The target was a glutamine amidotransferase domain-containing protein from Archaea, or possibly one domain of it. Its binding site lay mostly on loops, where aromatic side chains sat among charged ones.

Target sequence: MILIVSTCKDPLSEYEFVKPLERIVQKCCEEYTVVSYREIKEGVWDKIIITGTALKDFDYIKYIKNFLWLQESYIPVLGICAGSQIITKIFGGKLEDYLIIGRKKVEIMKENPLVPMEKIYSYFITSKVPRLNKRFEIIGKLNGIPVFFSVKYTRIYGVVFHPEVFNENLIINFVKRL

Starting minibinder, 74 residues long: VGKAKRKRRLKKKLKPLEKESRALMRILDALEKQLKTASPKGKKRTKRKIRKALKEFIAVIRELFETDEEIDAI

Modelled complex:
């Protein structure tokens, strides 16, 4: 059972940020359930995907406490955009204002189970980027900005971009390989 | 001074701890699969085993982070 955590305040945003993930998980022949960022609580799942949301939707930040249990978890997690911001904050990183919109080339700097060690393309819709600390490993950068990272010694990954919009193989590999 | 020797000793600690953390992750994954097919009684037993293995995993991860912090302070 894969848990998909919606960060969308507006249910209409879920058509853009949640439905594509449901389709990808279905293509992988995996069972899933969707819960809201407001209602997520500690549990046991095969994997967790935390979605992105609309560019000006920041309501999920009020509910960071609902995610603190991930600090003491073994479950593989993929945080996408807003989801990566949640992961950044709960492991002691900070968020900085910086606008990135559009299809961009990301330089992959470390071996990882999700994408090859080469430049990849994905779609950005964000007004915030992470400022990471030593609890994180930086996997990929855009113009020196960390946009793909993991929490050291865990299977917790964050991407600032939206692979569900462009580069769905990253998500397929997360579902199948972790 | 002995900084290089201390740093080398601390870095030697990381490898066995990293291996232990990965082994515990595999144990936890196997227990999760068992939980899916367990009877109601078996679910209680399996959840207890998960909790025990998770406590061990968290302790290993904490020691890894503490060791990294010690290395950085040198």

The binder met the site with two helices. All structures and binding effects described here were computed, and none was measured. Each design was built on the baseline, meaning the best binder up to that point, and compared with it.

The first mutation, E32S, seemed to help predicted binding. On helix 1, the binder's Glu32 had rested against target Val44 and Asp46 and hydrogen-bonded to the Asp46 backbone, which brought two negative charges together. Serine gave up those contacts and formed a hydrogen bond to target Tyr74, while binder Phe65 picked up target Lys152. Relief of charge repulsion was a plausible reason for the gain. E32S entered the baseline.

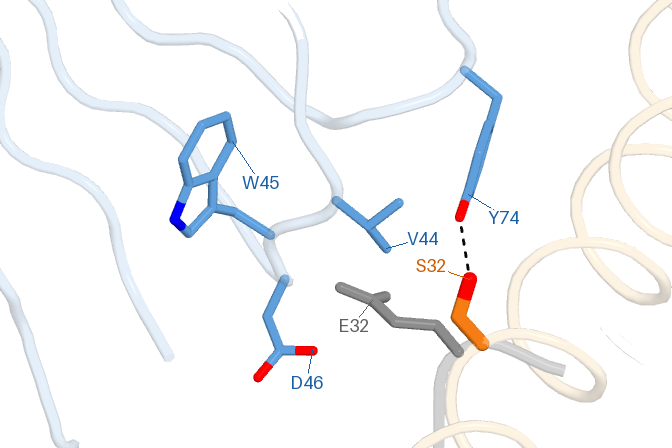
E32S beside target Val44, Trp45, Asp46 and Tyr74, with the old side chain in gray, the new one in orange and target residues in blue. Throughout, dashed lines are the polar contacts of just the one model drawn; the text follows the consensus of the predictions, so the two can differ.

Against that baseline, S21N was predicted to be equivalent. Binder Ser21, on helix 1, had no lasting partner on the target, and the longer asparagine reached the backbone of target Tyr153 with a hydrogen bond. Meanwhile, binder Phe65 lost its contact with target Lys152. A new hydrogen bond often only replaces one to water, which may be why this one added nothing. Serine stayed.

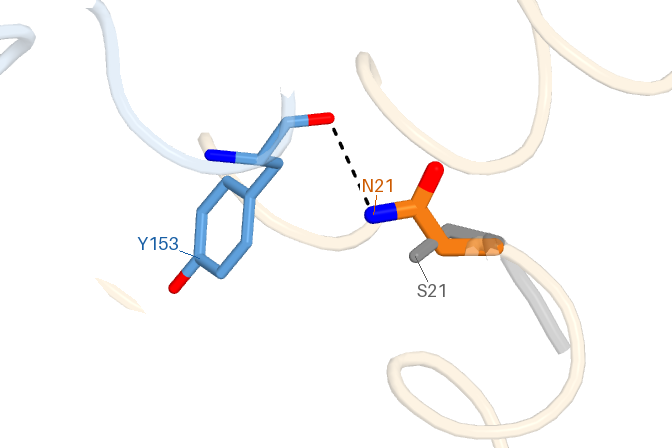
S21N beside target Tyr153.

After I50M, the binder was expected to bind more tightly. Its Ile50, on helix 2, had made no consistent contact, whereas the longer, more flexible methionine reached target Val44. The added hydrophobic contact may have outweighed the loss of two others, the hydrogen bond from binder Ser32 to target Tyr74 and the packing of binder Leu54 against target Ser73. I50M was carried forward with E32S.

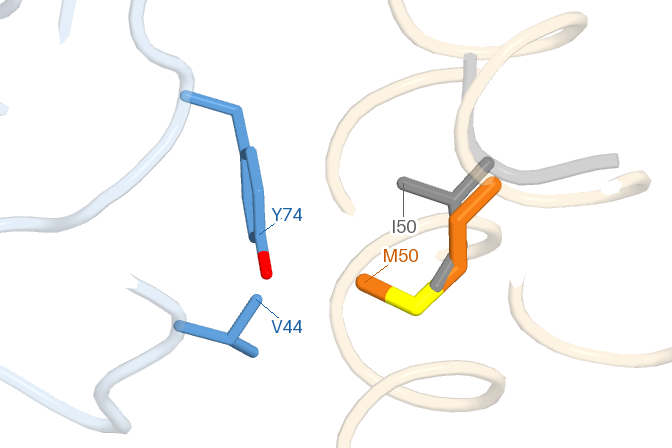
I50M with target Val44 and Tyr74.

The S21N+M25I design left predicted affinity level. On helix 1, Asn21 again bonded to the backbone of target Tyr153, and Ile25 lay against target Arg155 as methionine had. Binder Phe57 also gained a contact with target Ser73, and binder Glu69 a salt bridge with target Arg135. The extra contacts did not add up to an advantage, and the pair was set aside.

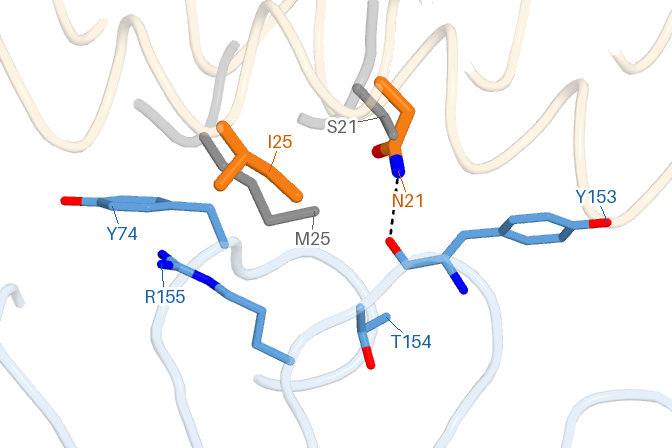
S21N+M25I with target Tyr74, Tyr153, Thr154 and Arg155.

When F57Y was put into the binder, its computed affinity held. Either ring at this helix 2 position packed against target Tyr74, so the added hydroxyl apparently neither disturbed the fit nor found a useful partner. Binder Met25 additionally touched target Thr154. The baseline kept phenylalanine.

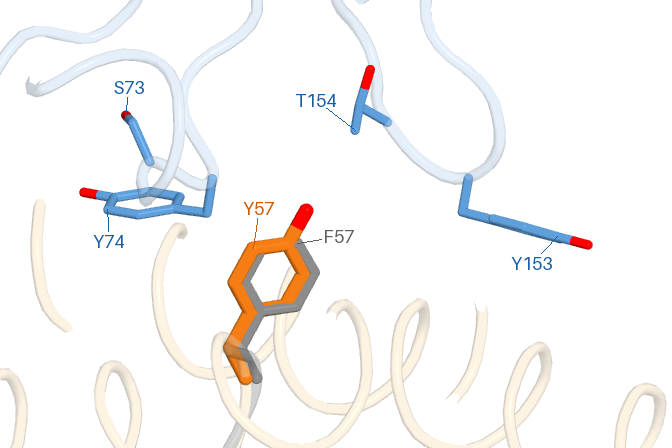
F57Y with target Ser73, Tyr74, Tyr153 and Thr154.

Introducing D72A produced no shift in modelled binding. Binder Asp72, near the end of helix 2, had both touched target Lys134 and formed a salt bridge with it. Alanine kept the contact without the charge, suggesting that this ion pair was worth little, as is common where water competes for the charges. The mutation was not adopted.

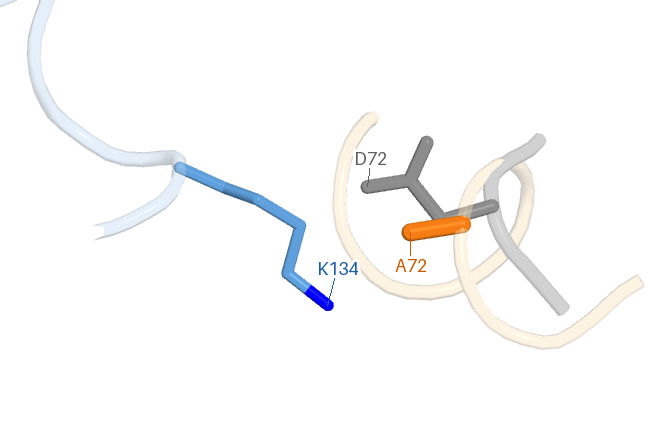
D72A beside target Lys134.

L64F seemed to hurt badly, with a large fall in predicted binding. Binder Leu64, on helix 2, had packed against target Tyr153. Phenylalanine did so too, but binder Asp68 no longer packed against that tyrosine, and binder Met50 lost target Val44. The bigger, rigid ring probably crowded a spot that leucine already filled, unsettling the helix's other contacts. Leucine was retained.

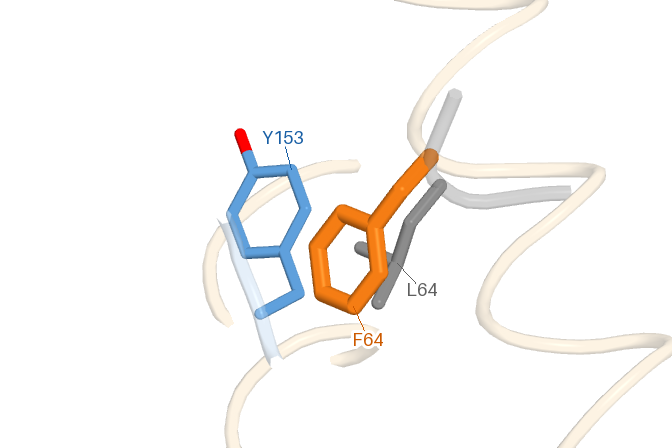
L64F beside target Tyr153.

Compared with the baseline, M25I+F65W was predicted to bind more strongly. Binder Ile25 kept methionine's contact with target Arg155. On helix 2, Phe65 had lain against target Arg135, Lys152 and Tyr153. Tryptophan kept Arg135 and Tyr153, extended to target Phe91 and Val151, and hydrogen-bonded to the Lys152 backbone. Its indole offers both a broader nonpolar face and an NH donor that phenylalanine lacks. Elsewhere, binder Leu54 gained target Ser73 and Tyr74, binder Glu69 formed a salt bridge with target Arg135, and binder Met50 left target Val44.

The new contacts, and the earlier neutral result with M25I present, pointed toward tryptophan as the source of the gain. Neither mutation was tried alone, however, so the credit belonged to the pair. Both joined E32S and I50M in the baseline.

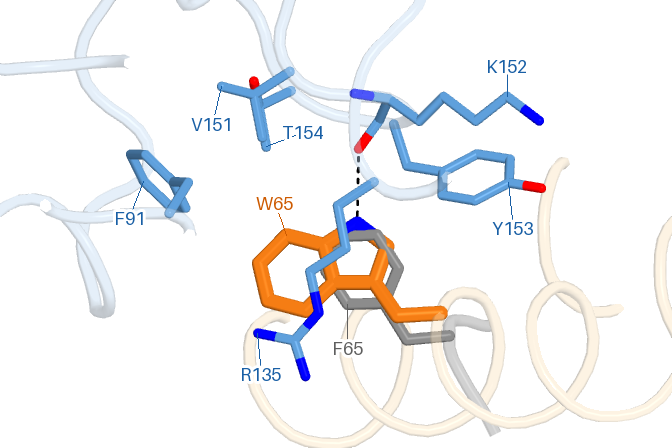
F65W among target Phe91, Arg135, Val151, Lys152, Tyr153 and Thr154.

After K44R, the binder was expected to bind as before. This helix 2 position stayed positively charged and engaged the target with neither side chain. Binder Trp65 lost its contact with target Val151, a distant change with no evident cause. Lysine remained.

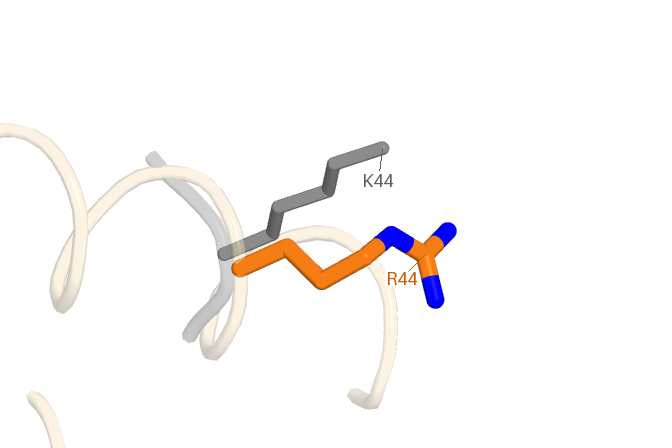
K44R, with no target residue near enough to be drawn.

For K12R+L35Y, the prediction was parity with the baseline. Neither of the original helix 1 residues had held a contact with the target. Arg12 made none either, while Tyr35 reached target Val44. That added packing brought no apparent benefit, and neither mutation was kept.

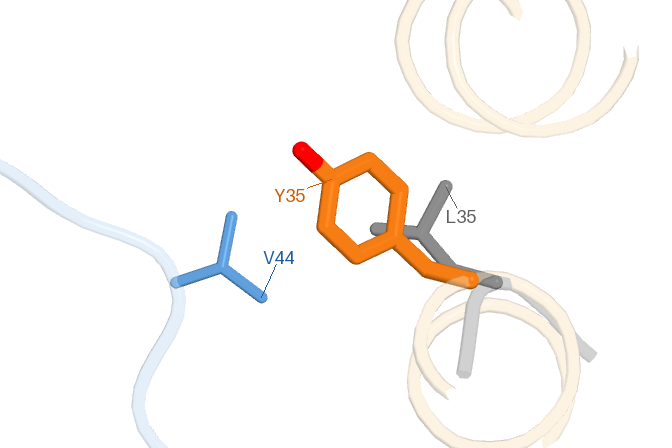
L35Y beside target Val44.

With I58V in the binder, predicted affinity held steady. Valine, one carbon smaller, still rested against target Glu72 from helix 2, so the extra bulk of isoleucine was probably contributing little. The baseline was unchanged.

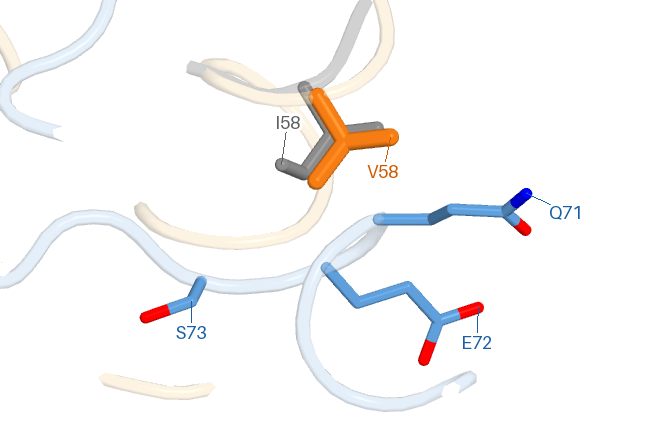
I58V with target Gln71, Glu72 and Ser73.

Introducing L14R left computed binding where it was. Leucine and arginine at this helix 1 position both only grazed target Tyr153, and binder Trp65 lost its contact with target Val151. That a nonpolar residue could give way to a charged one suggested a position at the fringe of the interface. L14R was not carried forward.

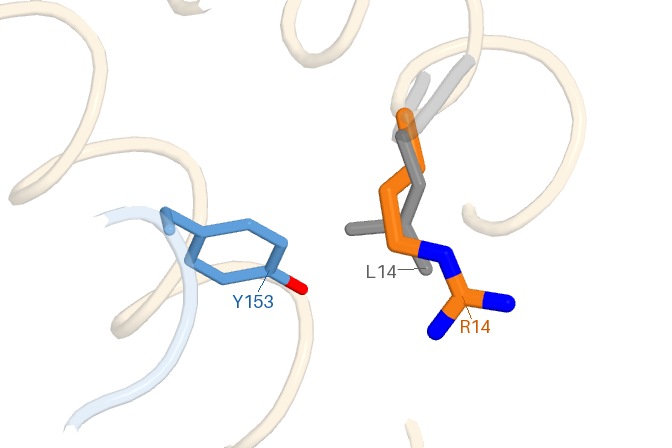
L14R near target Tyr153.

L35Y on its own seemed to do nothing for predicted binding. This time the binder's Tyr35, like the leucine before it, found no stable partner. The contact with target Val44 seen in the double mutant was therefore probably marginal. Leucine stayed.

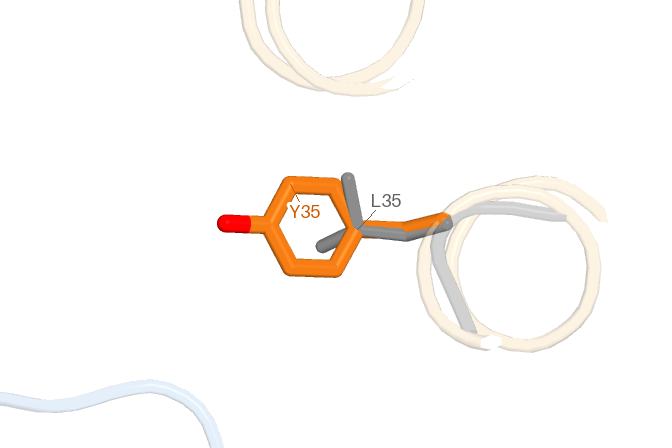
L35Y, with no target residue close enough to appear.

Set against the baseline, L64V+W65E was far weaker in predicted binding. Binder Val64 still touched target Tyr153. Glu65 lay against target Arg135 and formed a salt bridge with it, but gave up tryptophan's packing with target Phe91, Val151 and Tyr153 and its bond to the Lys152 backbone. Binder Asp68 lost both its hydrogen bond and its packing with Tyr153, and binder Leu54 lost target Tyr74. An ion pair was probably a poor substitute for a broad aromatic surface, although the smaller valine may have shared the blame. The pair was discarded.

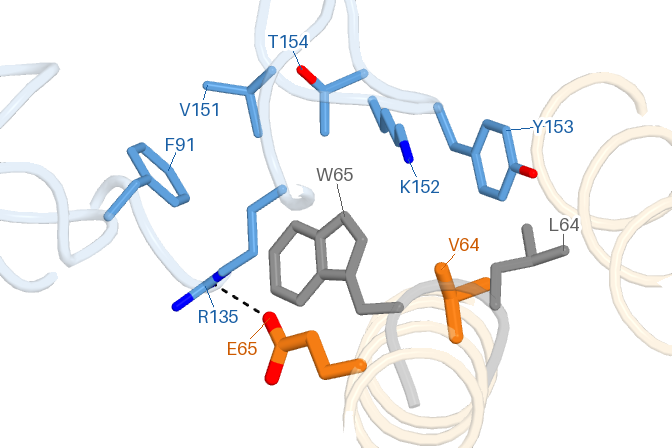
L64V+W65E among target Phe91, Arg135, Val151, Lys152, Tyr153 and Thr154.

After E18Q, the binder was predicted to bind much as it had. Glutamine has nearly the shape of glutamate and kept the same contact from helix 1 to target Tyr153, so the negative charge appeared unimportant there. Glutamate was retained.

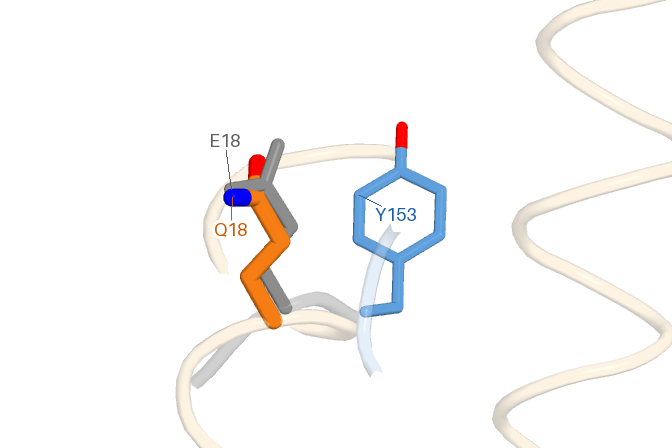
E18Q beside target Tyr153.

The best design overall was M25I+E32S+I50M+F65W. It was predicted to bind far better than the starting binder, and its interface was modelled with confidence.

Final sequence: VGKAKRKRRLKKKLKPLEKESRALIRILDALSKQLKTASPKGKKRTKRKMRKALKEFIAVIRELWETDEEIDAI

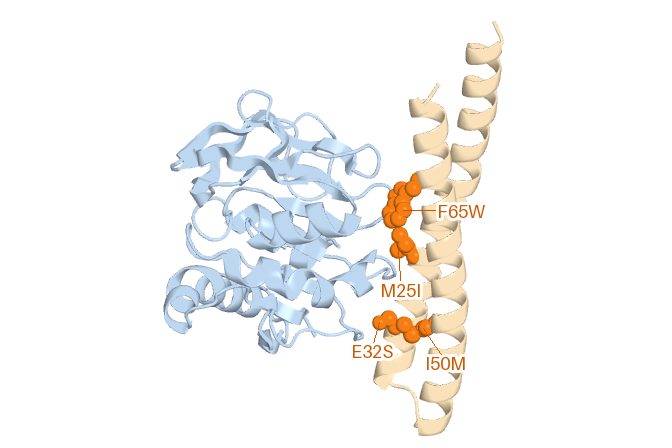
The final complex, with the target in pale blue, the binder in pale orange and the side chains changed from the start as orange spheres.

The predictions favored a binder that surrounded the target's Tyr153 and Tyr74 with well-fitted nonpolar side chains. Around Tyr153, these were binder Ile61, a leucine at 64 and a large aromatic at 65, where tryptophan also reached target Phe91 and Val151 and bonded to the Lys152 backbone. Binder Asp68 added a hydrogen bond to that tyrosine and a salt bridge to Lys152. Around Tyr74 sat binder Leu28, Leu54, Phe57 and a flexible methionine at 50, which lay against this tyrosine in the final model.

Among the polar positions, the predictions preferred a small neutral residue at binder position 32 to a glutamate next to target Asp46. Binder Asp29, Lys36, Arg62 and Glu69 paired with target Arg155, Asp46, Glu72 and Arg135, respectively, though their worth was not tested, and the charges at binder positions 18 and 72 appeared dispensable. Conservative swaps at 57 and 58 were tolerated, while the mutations tried at 12, 14, 21, 35 and 44 offered nothing. The predictions argued for avoiding a like charge beside target Asp46 and, most strongly, a bulky ring at binder position 64 or a smaller residue there combined with an acid in place of the aromatic at 65.